Minibinder against a HicB family antitoxin: mutation-by-mutation notes

The target is the antitoxin component of a toxin-antitoxin system, a HicB family protein from Solobacterium moorei (the sequence may be one domain of it).

Target sequence: MEVSFMLSVYPACFFIENEGYSVIFPDLNYLATEGETLSDALNNATECLASYLYKPLPDQIINPPSKLADVSLEKVAKKINSSVEAGSFVKLVSVDAEQYAKKYF

Starting minibinder, 88 residues: MNIFEYVKELFKDIRKFEKKVNKESGLDIKILSSAFPFGNKIYLFVRRKNGPISKENLEKLHDLLEEKAKELAKKGVKLEFYIILAKQ

Everything below, structures and effects on binding alike, is computed: these are plausible guesses from a structure prediction model, and nothing was measured.

1. The first mutant was K8->H + K12->S + F36->Y. In the starting design, K8 on the binder's first helix packed on target E17 and formed a salt bridge with it. K12, one turn along, only grazed target E19. F36, in a loop, packed on target N29, L31, Y52 and L57. The mutant scored far below the starting design, which stayed the running best. H8 and S12 held no lasting contact with the target, while Y36 kept N29, L31 and Y52, lost L57 and gained an H-bond to Y52. A likely factor is the lost charge pairing at E17, since histidine is mostly neutral at ordinary pH, but the three mutations were not separated.

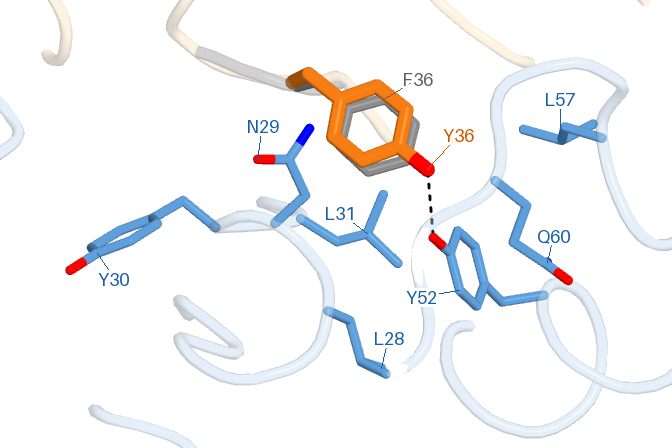
Close-up of F36->Y, with the old side chain in gray, the new one in orange and target residues L28, N29, Y30, L31, Y52, L57 and Q60 in blue. Here and below, any dashes link polar atoms that lie close in one sampled model; the text counts only contacts that most of the models share.

2. Next, still on the starting design, came F11->W + K19->R + P37->D. F11, on the first helix, packed on target A32, T33 and E34. K19, at the far end of that helix, paired with target E36, and P37, in the loop after the first strand, packed on target Y30 and I80. Predicted binding was greatly reduced, so the starting design was kept. W11 touched the same three target residues as before, but R19 and D37 made no steady contact. The aspartate probably suits the greasy surface of Y30 and I80 poorly. Arginine carries the same charge as lysine, so charge alone doesn't explain the lost pairing at E36.

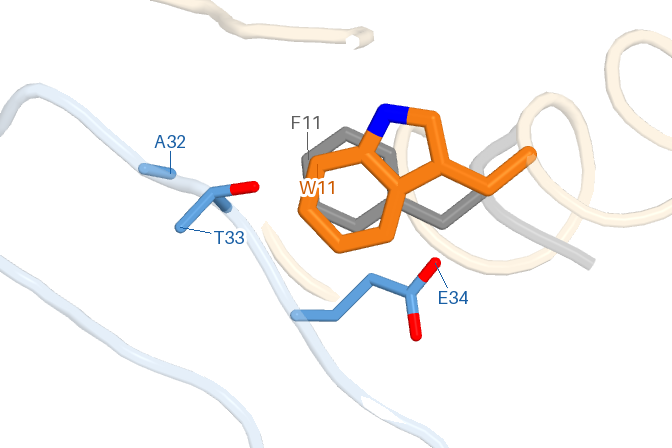
Close-up of F11->W with target residues A32, T33 and E34.

3. F11->H + F36->Y went onto the starting design too. The old F11 sat against target A32, T33 and E34, and the old F36 against N29, L31, Y52 and L57. This mutant was strongly disfavored by the calculation, and the running best did not change. H11 still packed on E34 and its side chain H-bonded to the backbone of A32, but its packing on A32 and T33 was gone. Y36 again traded L57 for an H-bond to Y52. The smaller, more polar ring at position 11 may fill its site less well, though the pair can't be split here.

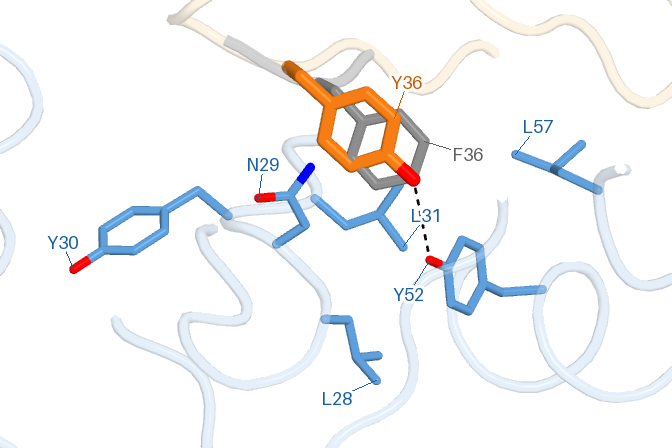
Close-up of F36->Y with target residues L28, N29, Y30, L31, Y52 and L57.

4. E5->A + S34->L was then tried on the starting design. E5, on the first helix, had no steady contact with the target. S34, on the first strand, only brushed target L31, A32 and C48. The mutant came out ahead in the prediction and became the running best. A5 still touched nothing, whereas L34 packed on target L31 and C48, and the binder's F45 picked up packing on target F105. Extra greasy contact from the leucine is the likelier source of the gain, but E5->A was never tested apart from it.

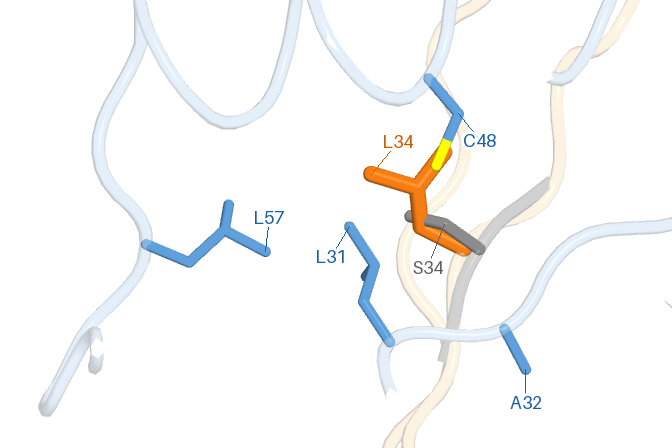
Close-up of S34->L with target residues L31, A32, C48 and L57.

5. On that new running best, the next mutant was F4->W + L34->S + Y43->I. F4, near the start of the first helix, packed on target S22, I24, A32 and I80. L34 packed on L31 and C48, and Y43, on the second strand, packed on L57. The mutant scored far below the running best and was dropped. W4 held all four of its predecessor's contacts. S34 fell back to glancing contact, and I43 barely reached L57. The loss fits the packing given up at positions 34 and 43 better than anything seen at position 4.

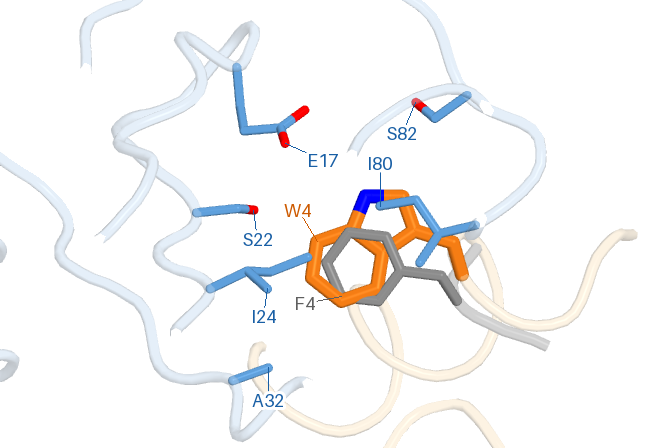
Close-up of F4->W with target residues E17, S22, I24, A32, I80 and S82.

6. F4->W + N50->D + K70->R followed. F4 had the same four target neighbors as before, while N50 (a loop) and K70 (the second helix) touched nothing on the target. This mutant was predicted to bind more tightly, and it became the running best. W4 kept S22, I24, A32 and I80, and D50 and R70 remained clear of the target. Elsewhere, N2 gained a side-chain H-bond to the backbone of I80 and A86 packed on Y104, while K8 lost its packing on E17 and F38 its packing on Y30. The bulkier tryptophan ring may fill its greasy site better, but the other two mutations could also have contributed.

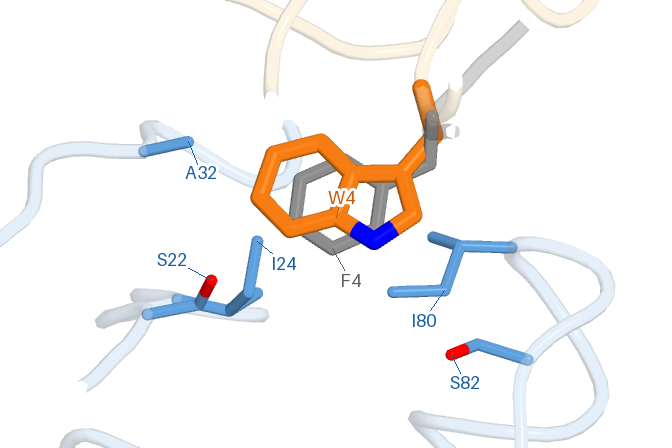
Close-up of F4->W with target residues S22, I24, A32, I80 and S82.

7. F11->N + K41->H was made on the tryptophan-bearing design. F11 still packed on target A32, T33 and E34, and K41, on the second strand, formed a salt bridge with target D59. Predicted binding was reduced, and the running best stood. N11 kept only E34, and H41 hardly touched D59. A small polar side chain in place of the phenylalanine ring, a lost charge pairing, or both could account for the drop.

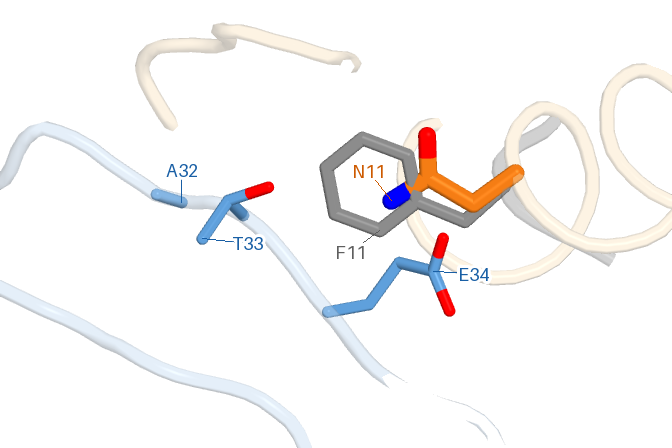
Close-up of F11->N with target residues A32, T33 and E34.

8. The mutant F11->L + L34->V + K87->Q changed three contact positions. F11 packed on target A32, T33 and E34, and L34 on L31 and C48. K87, near the binder's end, packed on Y104 and F105, H-bonded through its side chain to the backbone of K102, and paired backbone to backbone with Y104. The calculation put this mutant far behind, and the running best was retained. L11 kept its three neighbors. V34 lost the packing on L31 and C48 but gained a backbone-to-backbone H-bond with A32, and Q87 merely grazed K55 and F105. W4 also let go of S22 and I24. The shorter valine and the uncharged glutamine both plausibly cost contact, with no way to apportion the loss.

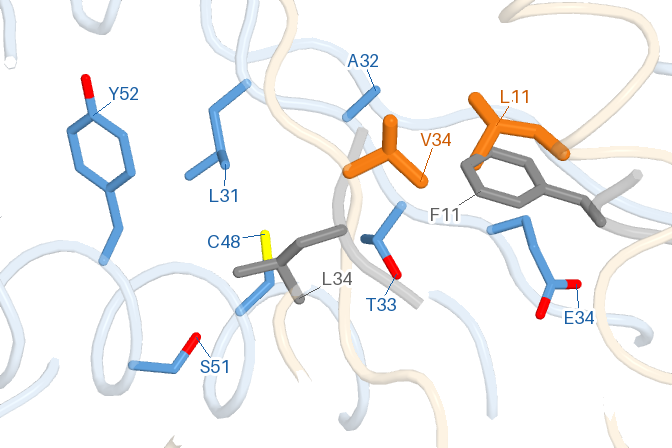
Close-up of L34->V and F11->L with target residues L31, A32, T33, E34, C48, S51 and Y52.

9. L34->F + R47->N came next. L34 packed on target L31 and C48, while R47, on the second strand, had a salt bridge with target E47 and packed on Y104. The mutant was predicted to bind much more weakly, so the running best carried on. F34 kept L31 and C48 and even added L57, but N47 lost the salt bridge and only skimmed Y104. Losing the positive charge opposite E47 is the more natural explanation, although a poor fit of the larger ring isn't excluded.

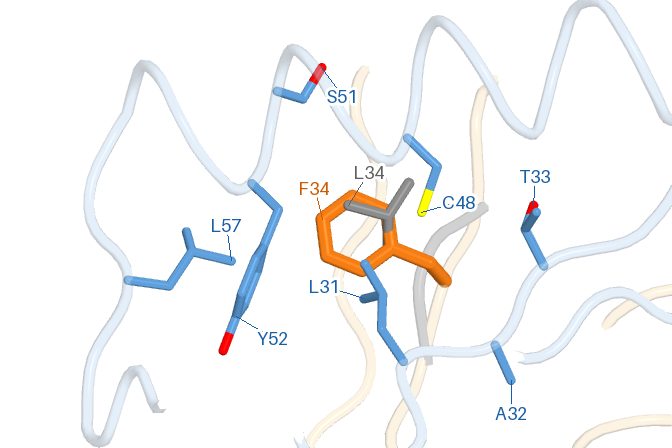
Close-up of L34->F with target residues L31, A32, T33, C48, S51, Y52 and L57.

10. F36->E + Y43->W altered two neighboring aromatic positions. F36 packed on target N29, L31 and Y52 in the running best, and Y43 packed on L57. The mutant came out behind, and the running best was unchanged. E36 packed on Y52 and H-bonded to it but lost N29 and L31, while W43 stayed on L57. P37 also lost Y30 and I80. A charged side chain probably suits this largely greasy patch less well than phenylalanine.

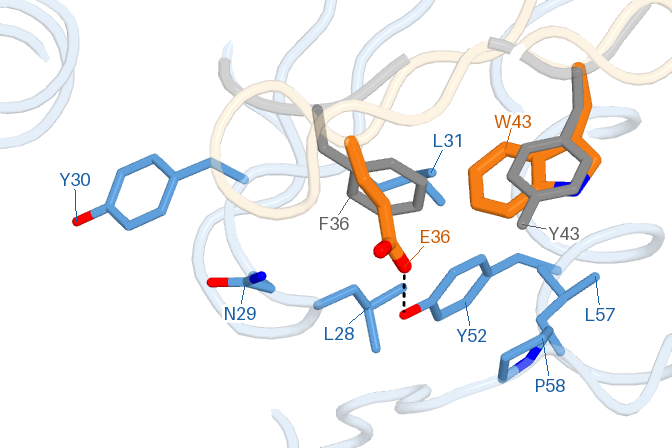
Close-up of F36->E and Y43->W with target residues L28, N29, Y30, L31, Y52, L57 and P58.

11. L34->I + R47->S returned to the pair of positions from mutant 9. L34 packed on target L31 and C48, and R47 paired with E47 and packed on Y104. Predicted binding was far weaker, and the running best was kept. The model did not settle on a trustworthy placement for this complex, so there are no new contacts to read. Serine does remove the positive charge facing E47, but the structure can't show whether that caused the loss.

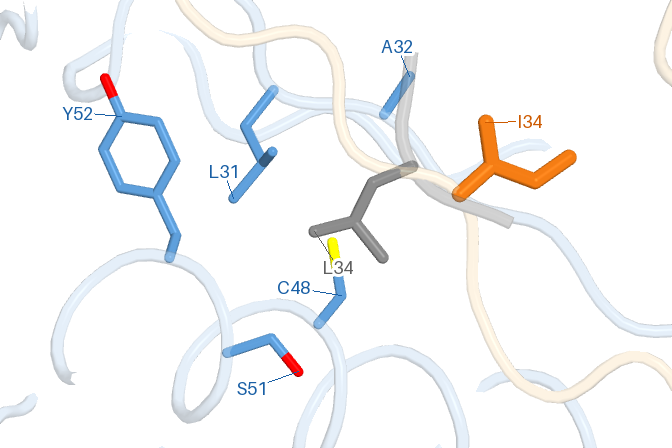
Close-up of L34->I with target residues L31, A32, C48, S51 and Y52.

12. W4->L + F45->W swapped one aromatic residue out and another in. W4 packed on target S22, I24, A32 and I80, and F45, on the second strand, packed on S51, K55 and F105. The mutant scored far below the running best, which stayed in place. L4 reached only I80, whereas W45 kept all three of its contacts. The smaller leucine giving up most of its site is the likeliest reason, though an awkward fit at position 45 can't be ruled out.

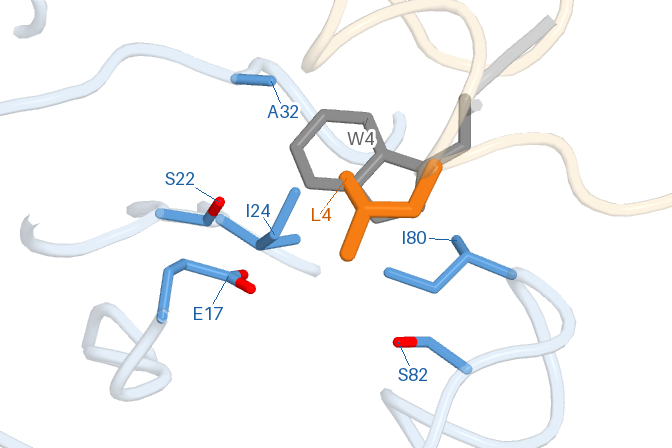
Close-up of W4->L with target residues E17, S22, I24, A32, I80 and S82.

13. The next mutant was A35->L + K41->E. A35, on the first strand, shared a backbone-to-backbone H-bond with target A32, and K41 formed a salt bridge with target D59. It was disfavored by the calculation, leaving the running best as it was. L35 preserved the backbone H-bond and added packing on A32, but E41 had no steady contact. Glutamate and D59 are both negative, so repulsion there is a reasonable guess.

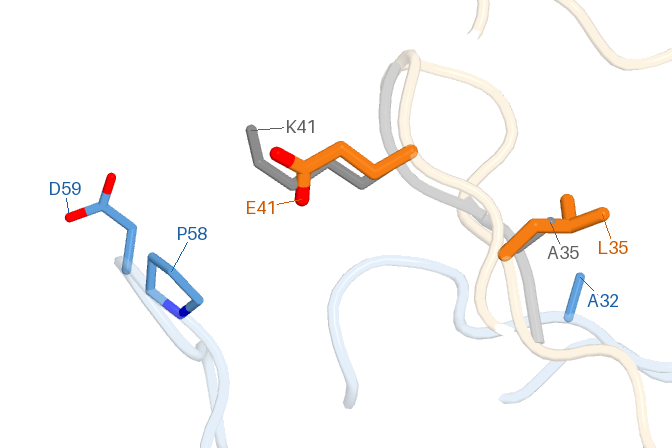
Close-up of A35->L and K41->E with target residues A32, P58 and D59.

14. F36->Y + N40->G brought tyrosine back to position 36. F36 packed on target N29, L31 and Y52, and N40, in the same loop region, touched nothing. Predicted binding was essentially unchanged, and the running best was not replaced. Y36 kept all three neighbors and added an H-bond to Y52, while G40 remained out of contact. The extra H-bond brought no visible benefit. Tyrosine therefore looks tolerable at position 36 in this background, unless N40->G offset a cost.

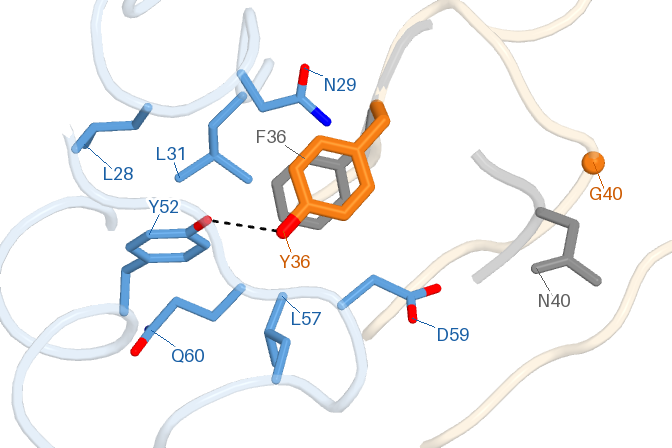
Close-up of F36->Y and N40->G with target residues L28, N29, L31, Y52, L57, D59 and Q60.

15. K30->Y + L85->P was next. K30, on the first strand, H-bonded to target N44 and formed a salt bridge with target E47, and L85, near the binder's end, just grazed F105. This mutant was favored by the calculation and became the running best. Y30 kept the H-bond to N44 and packed on N44 and E47, and P85 only grazed Y104. K8 regained its packing on E17, but A86 lost Y104. The tyrosine's broad ring may repay the lost salt bridge, but L85->P was not tested separately.

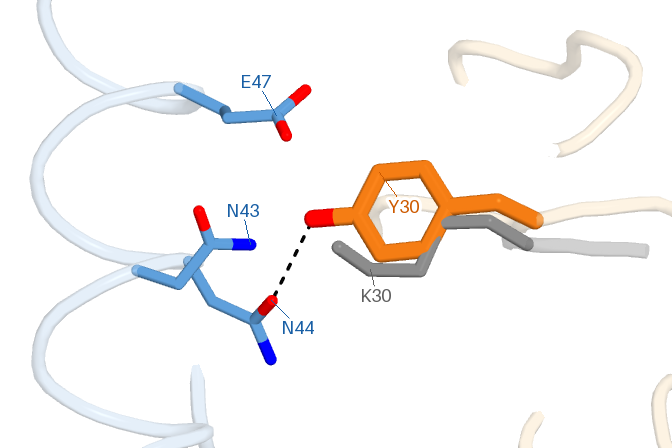
Close-up of K30->Y with target residues N43, N44 and E47.

16. F36->L + Y43->I was tried on the tyrosine-30 design. F36 now packed on target N29, L31, Y52 and L57, and Y43 on L57 and P58. The mutant was predicted to bind more weakly, and the running best held. L36 touched only L31, and I43 kept L57 but lost P58. Both replacements are greasy but lack an aromatic ring, and the reduced contact area probably matters.

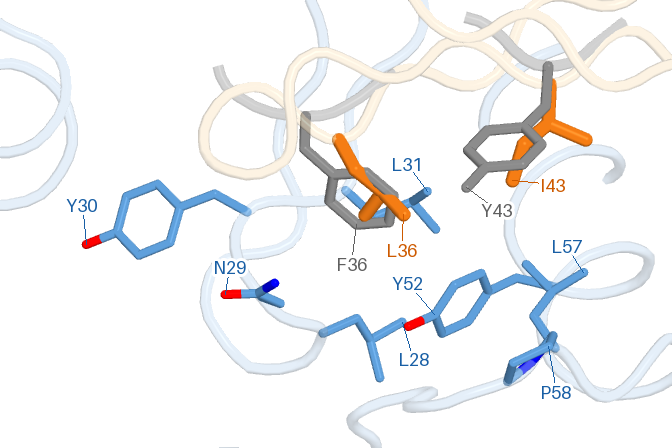
Close-up of F36->L and Y43->I with target residues L28, N29, Y30, L31, Y52, L57 and P58.

17. W4->A + Y82->F was made on the same running best. W4 packed on target S22, I24, A32 and I80, and Y82, on the third strand, packed on K55. The mutant came out behind in the prediction. A4 retained only I80, while F82 kept K55 and added L57, and K8 gained an H-bond to S82. Stripping the large side chain from position 4 is the plausible cause, since position 82 lost no contact.

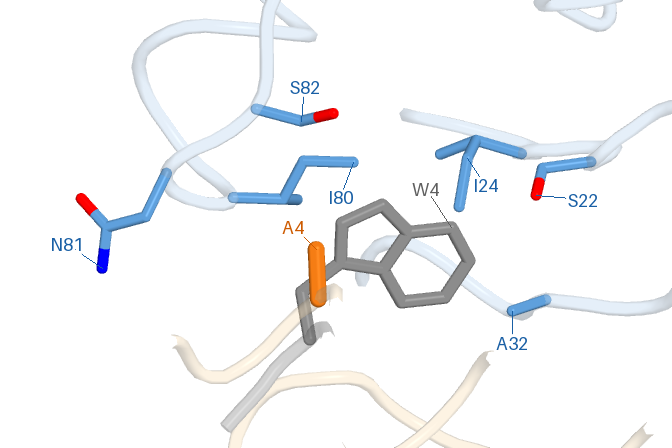
Close-up of W4->A with target residues S22, I24, A32, I80, N81 and S82.

The overall best is therefore the mutant from paragraph 15, which carries F4->W, E5->A, K30->Y, S34->L, N50->D, K70->R and L85->P. It is predicted to bind far more tightly than the starting design.

Final design: MNIWAYVKELFKDIRKFEKKVNKESGLDIYILSLAFPFGNKIYLFVRRKDGPISKENLEKLHDLLEEKARELAKKGVKLEFYIIPAKQ

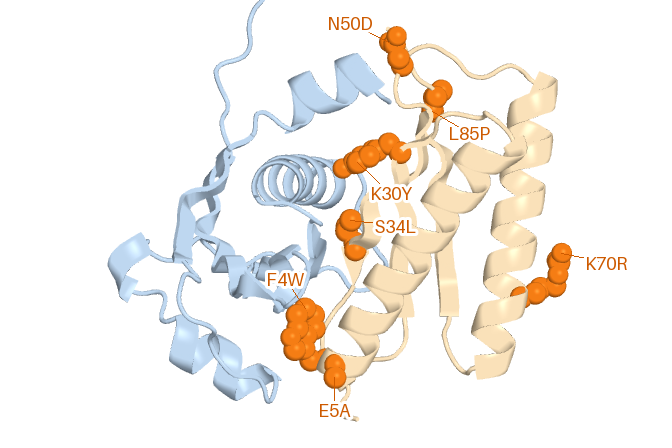
The whole final complex, with the target in pale blue, the binder in pale orange and the side chains that differ from the start as orange spheres.

What this target wants from a binder

The predictions favor a large aromatic side chain at binder position 4, against target S22, I24, A32 and I80. Tryptophan was in two of the gains' shared lineage, and the mutants with leucine or alanine there fell behind. Phenylalanine is the safest choice at position 11, beside A32, T33 and E34: mutants with W, H, N or L all lost, though always with other mutations present. At position 34, leucine is favored against L31 and C48, while S, V, F and I all appeared in losing mutants once leucine was in place.

Position 36 favors an aromatic ring near L31 and Y52. Tyrosine was roughly neutral in one mutant, so its two earlier losses may belong to its partners, and glutamate and leucine both came with losses. Tyrosine is the best-supported choice at position 43, near L57, and at position 30, where it can H-bond to N44 and pack on E47.

Positive charge is favored where the target is acidic: K8 at E17, R15 at E34, K19 at E36, K41 at D59 and R47 at E47. Mutants that neutralized K8, K41 or R47, or reversed K41, all lost, though never in isolation. K19->R also came with a loss, so lysine is the cautious choice there.

What to avoid, on these predictions, is shrinking the side chain at position 4, putting acid at position 36 or 37, or giving up the charge at position 47. An added contact is no guarantee either: F34, L35 and F82 each gained packing in mutants that still fell behind.